Scientist: The starting design is a 68-residue minibinder: RRLSRRARRRRILRRLARIQIRVDRIVEELGEEALLSDDLPPEYAFAALFYLLFSPSPAIRQAVREQQ

Its target is the ribonuclease VapC: MRFLDANVFIYAYYRPGRRLSDEERKLKEAAKGILRRINEGERVITTVVHLSEVANILKRGLKPGELAELLIGLLMRDNIEVEDVDRELYLLALELSQELELDPNDALAIEVMRRRGIREIYTFDKDFDKIGEIIRVVS

This is the structural model for those sequences.
């Protein structure tokens, strides 16, 4: 099982209004490939906080009701586990963020991964490379 | 009034199925490659995202069959 970072949605839906470079194209196709495998039933885990981040990524160009339908659809997927984040878990993530010098949401992902014994994360954020127990999966 | 968990799930799946039917029509008109292209007009953004995130979801596909 792999953790799904919201970052994947940035690259899968990347539309800058110009021709993509070859590198941008490769990243976008890799991100779309990840989402296709999840659509076909690959099991992943994320958190409600990361879904909120996905909402912020996708909201450009969408009506609020359309955005809500997409997020509801993600929550209804049987193969996408969405971890609740209570106050205690978030405080632990913030402490880890200070220790590892990572963004709070990245630290939250690591905390959940450690609790679940998950070593692999779908993300294009290279900040995870400094965490020795974690394998960043980009395809 | 609160719906049961099962009734809420069924209502949501029926709504998602109606969206899938509309997205399927767009796929028929444009083709899958055009819908997922980089230069797709902004008015198709929701359909493209829905397709990217949910096709081919078995639960939604079953709900579509039940509405037809």

How does it sit?

Colleague: The binder's third helix lies against target residues including Y13, L35, L70 and L74. Its first helix meets target E69, I72 and M76, and the loop after the third helix reaches target N39. All structures and effects here come from a computed assessment of the interface, not from measurement.

Scientist: Call the best design so far the parent. Is A45F+F50I good or bad for binding?

Colleague: Bad, by prediction. F45 reaches target R15, where alanine only grazed nearby residues, but I50 loses phenylalanine's contact with target L70. This candidate cannot separate the swaps, and neither is kept.

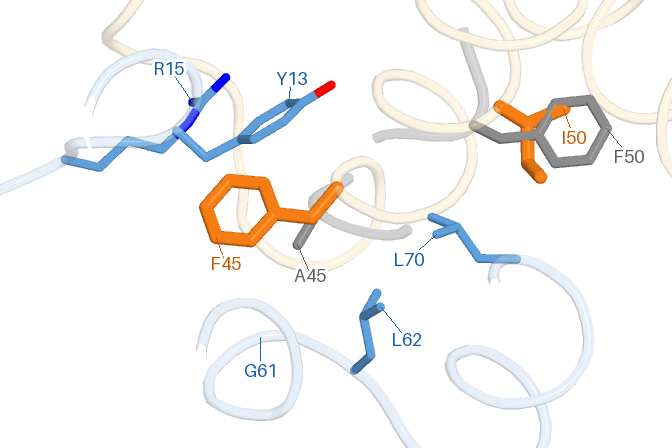
A45F+F50I, with old side chains gray, new ones orange, and target Y13, R15, G61, L62 and L70 blue. Throughout, dashed lines are the polar contacts of just the one model drawn; the text follows the consensus of the predictions, so the two can differ.

Scientist: True or false: L40M and the parent bind about equally?

Colleague: True, as modelled. Both flexible methionine and leucine rest against target R15 from this loop position. A backbone hydrogen bond to that arginine appears, while binder E32 loses its salt bridge to target R36. Leucine stays.

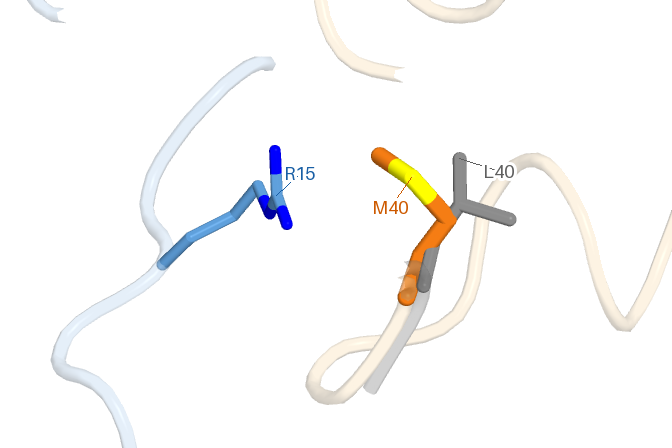
L40M beside target R15.

Scientist: Does I12R+A48S enhance affinity, reduce it or leave it unchanged?

Colleague: Predicted affinity is unchanged. In the first helix, R12 touches target I72 and M76 as isoleucine did, plausibly through its hydrocarbon stem. Binder position 48 goes from brushing target R15 to no lasting contact. The parent stands.

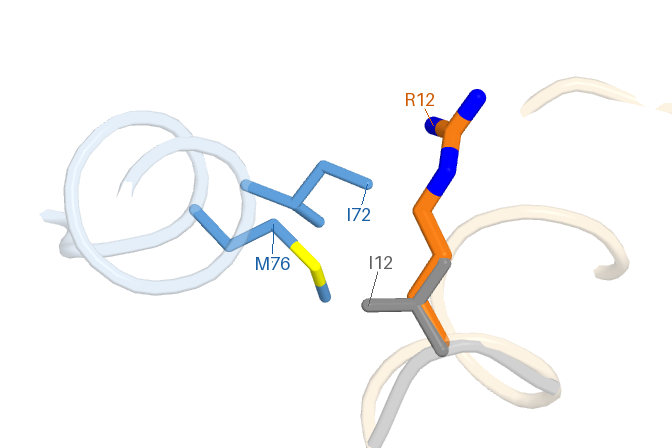
I12R beside target I72 and M76.

Scientist: What would you anticipate from F46R?

Colleague: A decline in predicted binding, so it is dropped. The third helix's F46 lies against target E66, E69 and L70. Arginine might seem suited to those glutamates, but the binder can no longer be placed reliably, suggesting that the ring's packing matters more than charge.

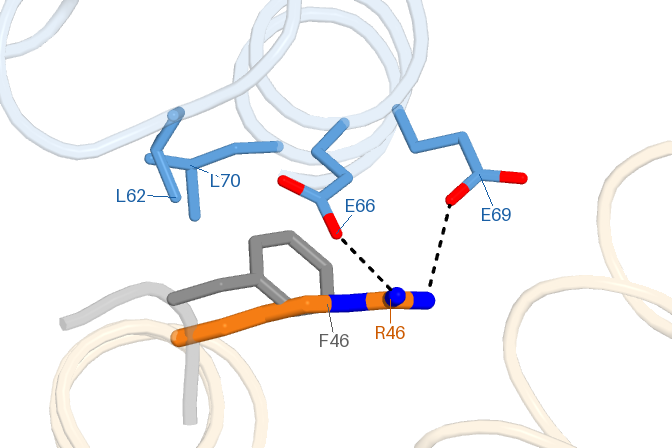
F46R with target L62, E66, E69 and L70.

Scientist: Should A45Y+A59D bind worse than the parent?

Colleague: No, it is expected to bind better, and both swaps carry forward. Y45 rests on target R15 and G61, perhaps filling space that alanine left open. In the fourth helix, A59 had no regular partner, while D59 sits near target D78, a normally unfavorable pairing of like charges. Neither swap can take sole credit.

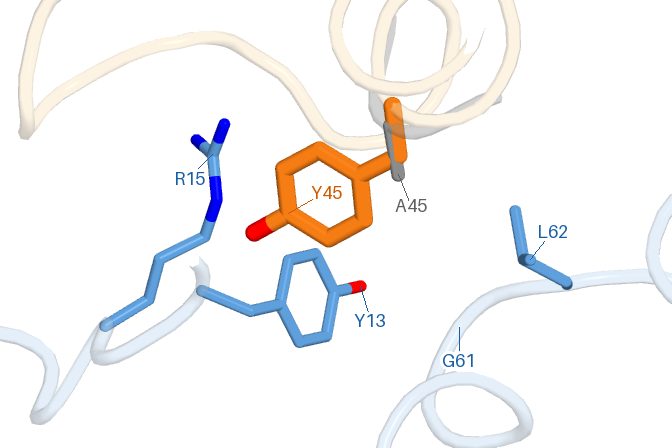
A45Y with target Y13, R15, G61 and L62.

Scientist: Is L40V good or bad for binding?

Colleague: Neither, in the prediction. Leucine now only skims target R15, and the shorter valine does likewise, so there seems little to lose. The parent is unchanged.

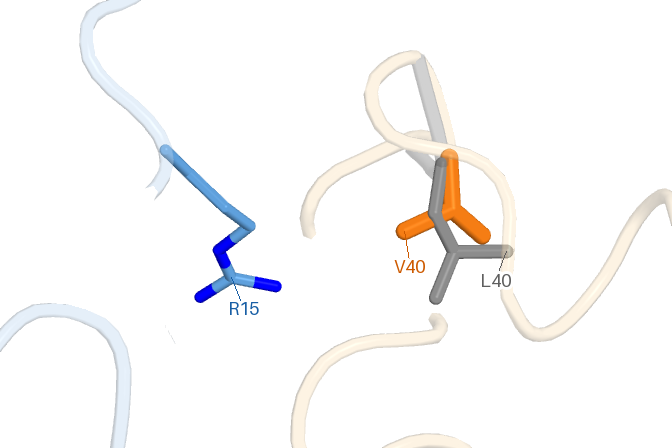
L40V near target R15.

Scientist: Suppose I claim that S55Y binds about as well as the parent.

Colleague: False; it is predicted to bind better and becomes the parent. Either loop residue hydrogen-bonds to target N39 through its backbone. The benefit may be indirect: binder L53 gains contact with target L74, binder P56 a backbone hydrogen bond with target E40, and binder D59 a salt bridge to target R77.

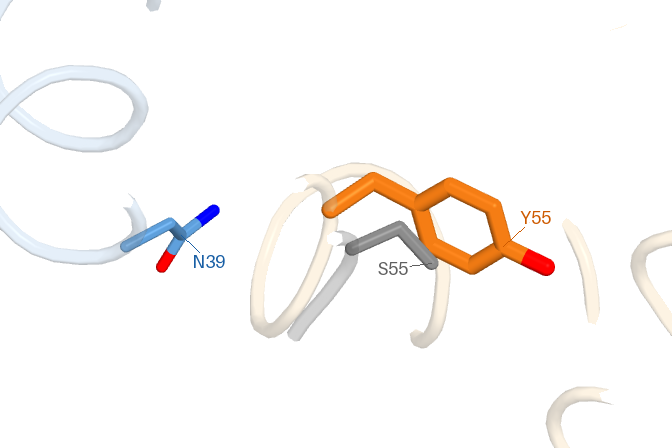
S55Y beside target N39.

Scientist: How would you categorise I19P+F46L?

Colleague: Strongly affinity-reducing, as computed, and it is discarded. Binder I19 touched target E69, and F46 covered target L62, E66 and L70; now no dependable arrangement emerges. Proline may disrupt the first helix and leucine may cover less than the ring, but their shares are unknown.

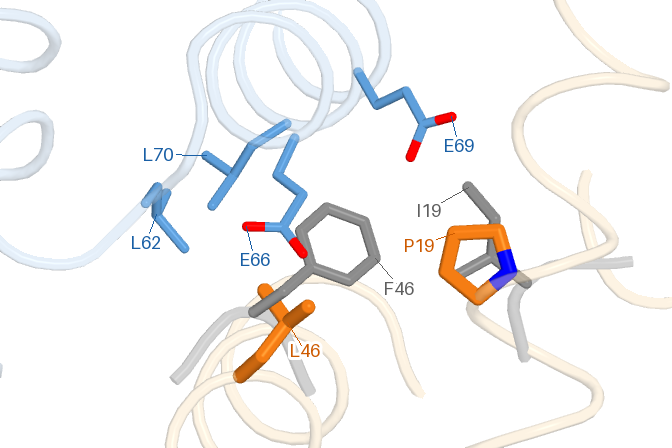
I19P+F46L with target L62, E66, E69 and L70.

Scientist: What do you expect from Y45Q?

Colleague: Essentially no change in predicted binding. Glutamine gives up target R15 but touches target Y13, G61 and L62, hydrogen-bonding to Y13 and the backbone of target R60. Those gains may offset losses elsewhere, so a ring seems optional here. Tyrosine stays.

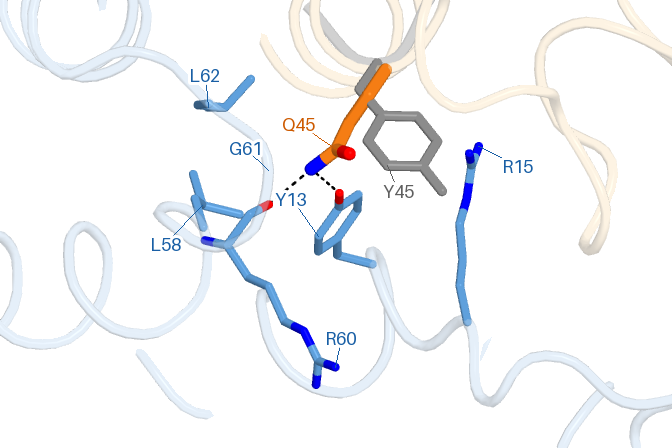
Y45Q among target Y13, R15, R60, G61 and L62.

Scientist: In deciding what to keep, should we expect F54N to bind worse?

Colleague: Yes, the prediction is worse, so F54 stays. From the end of the third helix, its ring spans target L70, G73, L74 and R77. Small, polar asparagine makes only glancing contacts, probably leaving that largely hydrophobic patch uncovered.

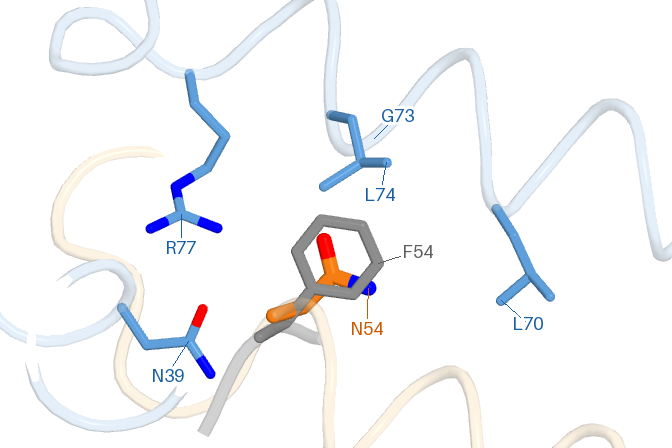
F54N with target N39, L70, G73, L74 and R77.

Scientist: Good or bad: F50I alone?

Colleague: Very bad for predicted binding, and it is rejected. Contact with target L70 disappears again, and binder S57 and D59 lose their bonds to target R77. Isoleucine is hydrophobic too, but apparently lacks the necessary reach or shape. This may also explain the earlier decline with A45F+F50I.

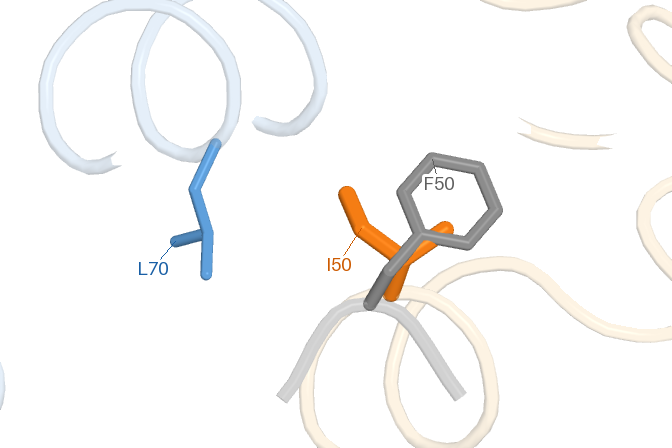
F50I beside target L70.

Scientist: P56G and the parent bind about equally: true or false?

Colleague: False; modelled binding improves, and glycine is kept. Proline's contacts with target R36 and E40 vanish, while binder L53 trades target L70 and L74 for L35 and a backbone hydrogen bond to target R77. A more flexible loop may let the helix settle differently, though the contacts alone don't explain the gain.

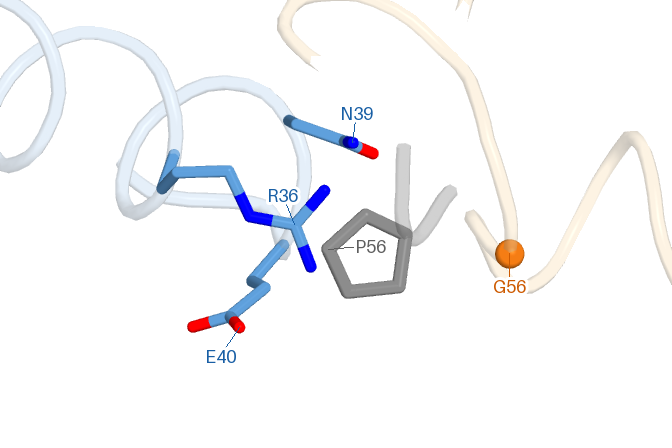
P56G with target R36, N39 and E40.

Scientist: Which category does F46V fall into?

Colleague: Affinity-reducing, by a large predicted margin, so F46 remains. Valine keeps target E66 but loses E69 and L70, and binder L52 loses its backbone hydrogen bond to target N39. The short, branched side chain probably cannot span this surface.

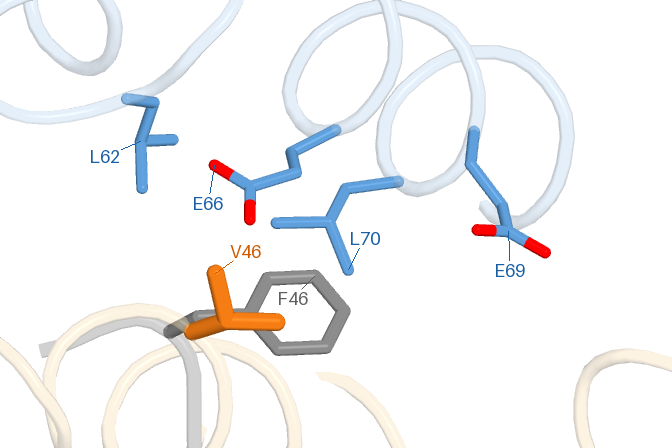
F46V with target L62, E66, E69 and L70.

Scientist: What outcome would you anticipate for Q20L+Y55S?

Colleague: An improvement in computed binding, making this candidate the parent. The restored S55 keeps the backbone hydrogen bond to target N39 and adds one through its hydroxyl. Binder position 20 has no lasting target contact either way, though leucine might stabilise the first helix. Since tyrosine beat serine earlier, we cannot assume that serine drives this gain.

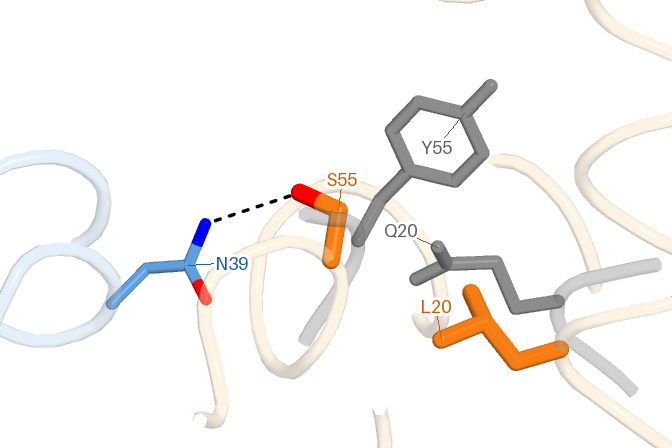
Q20L+Y55S, shown with target N39.

Scientist: Should F46W+L49V bind worse than the parent?

Colleague: Yes, it is predicted to, and neither swap is kept. Tryptophan retains only target E66. One helical turn along, valine keeps target Y13 and L70 and adds a backbone hydrogen bond to Y13, but loses leucine's reach to target L58. Either change in shape could be responsible.

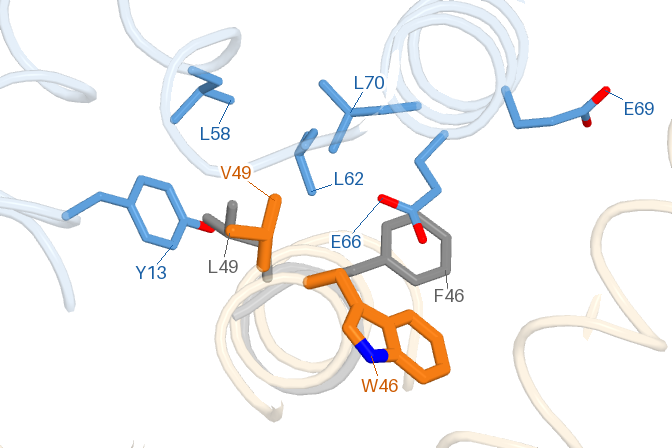
F46W+L49V with target Y13, L58, E66, E69 and L70.

Scientist: Is L36V+D38E good or bad?

Colleague: Neither, as predicted, so the parent holds. In the second helix, V36 loses leucine's backbone hydrogen bond to target K32. In the following loop, E38 keeps aspartate's contact with target L20 and its salt bridge to target R25, but not the one to K28. This region appears tolerant.

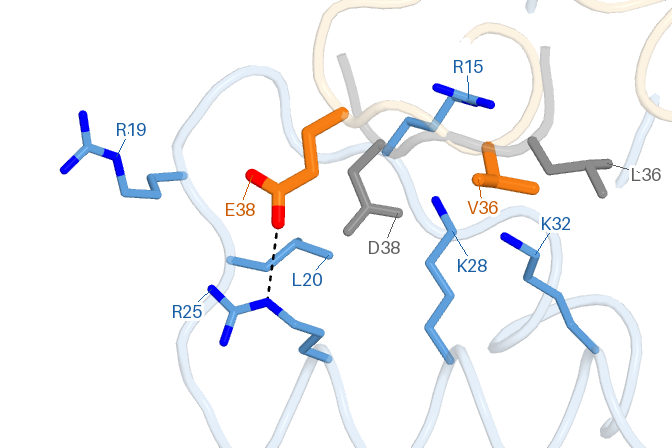
L36V+D38E with target L20, R25, K28 and K32.

Scientist: Which design comes out best?

Colleague: The one carrying Q20L+A45Y+P56G+A59D, predicted to bind far better than the start, with a confidently modelled interface: RRLSRRARRRRILRRLARILIRVDRIVEELGEEALLSDDLPPEYYFAALFYLLFSGSPDIRQAVREQQ

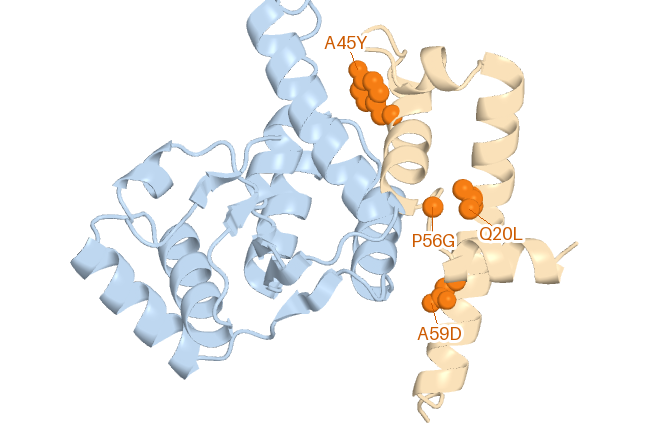
The final complex, with the target pale blue, the binder pale orange, and side chains that differ from the start as orange spheres.

Scientist: So what does this target want from a binder?

Colleague: The predictions favor a hydrophobic third helix around target L70 and L74, with phenylalanines at binder positions 46, 50 and 54. Binder L49, L52 and L53 complete that face, though none is changed alone. Position 45 accepts tyrosine or glutamine.

Around that core, the favored design has salt bridges from binder R9, R15 and D38, and a loop containing G56 that hydrogen-bonds to target N39. Binder positions 12, 36, 38, 40 and 48 tolerate the swaps tried. Above all, the predictions argue against trading those phenylalanines for charged, small polar or branched side chains: shape appears to matter as well as hydrophobicity.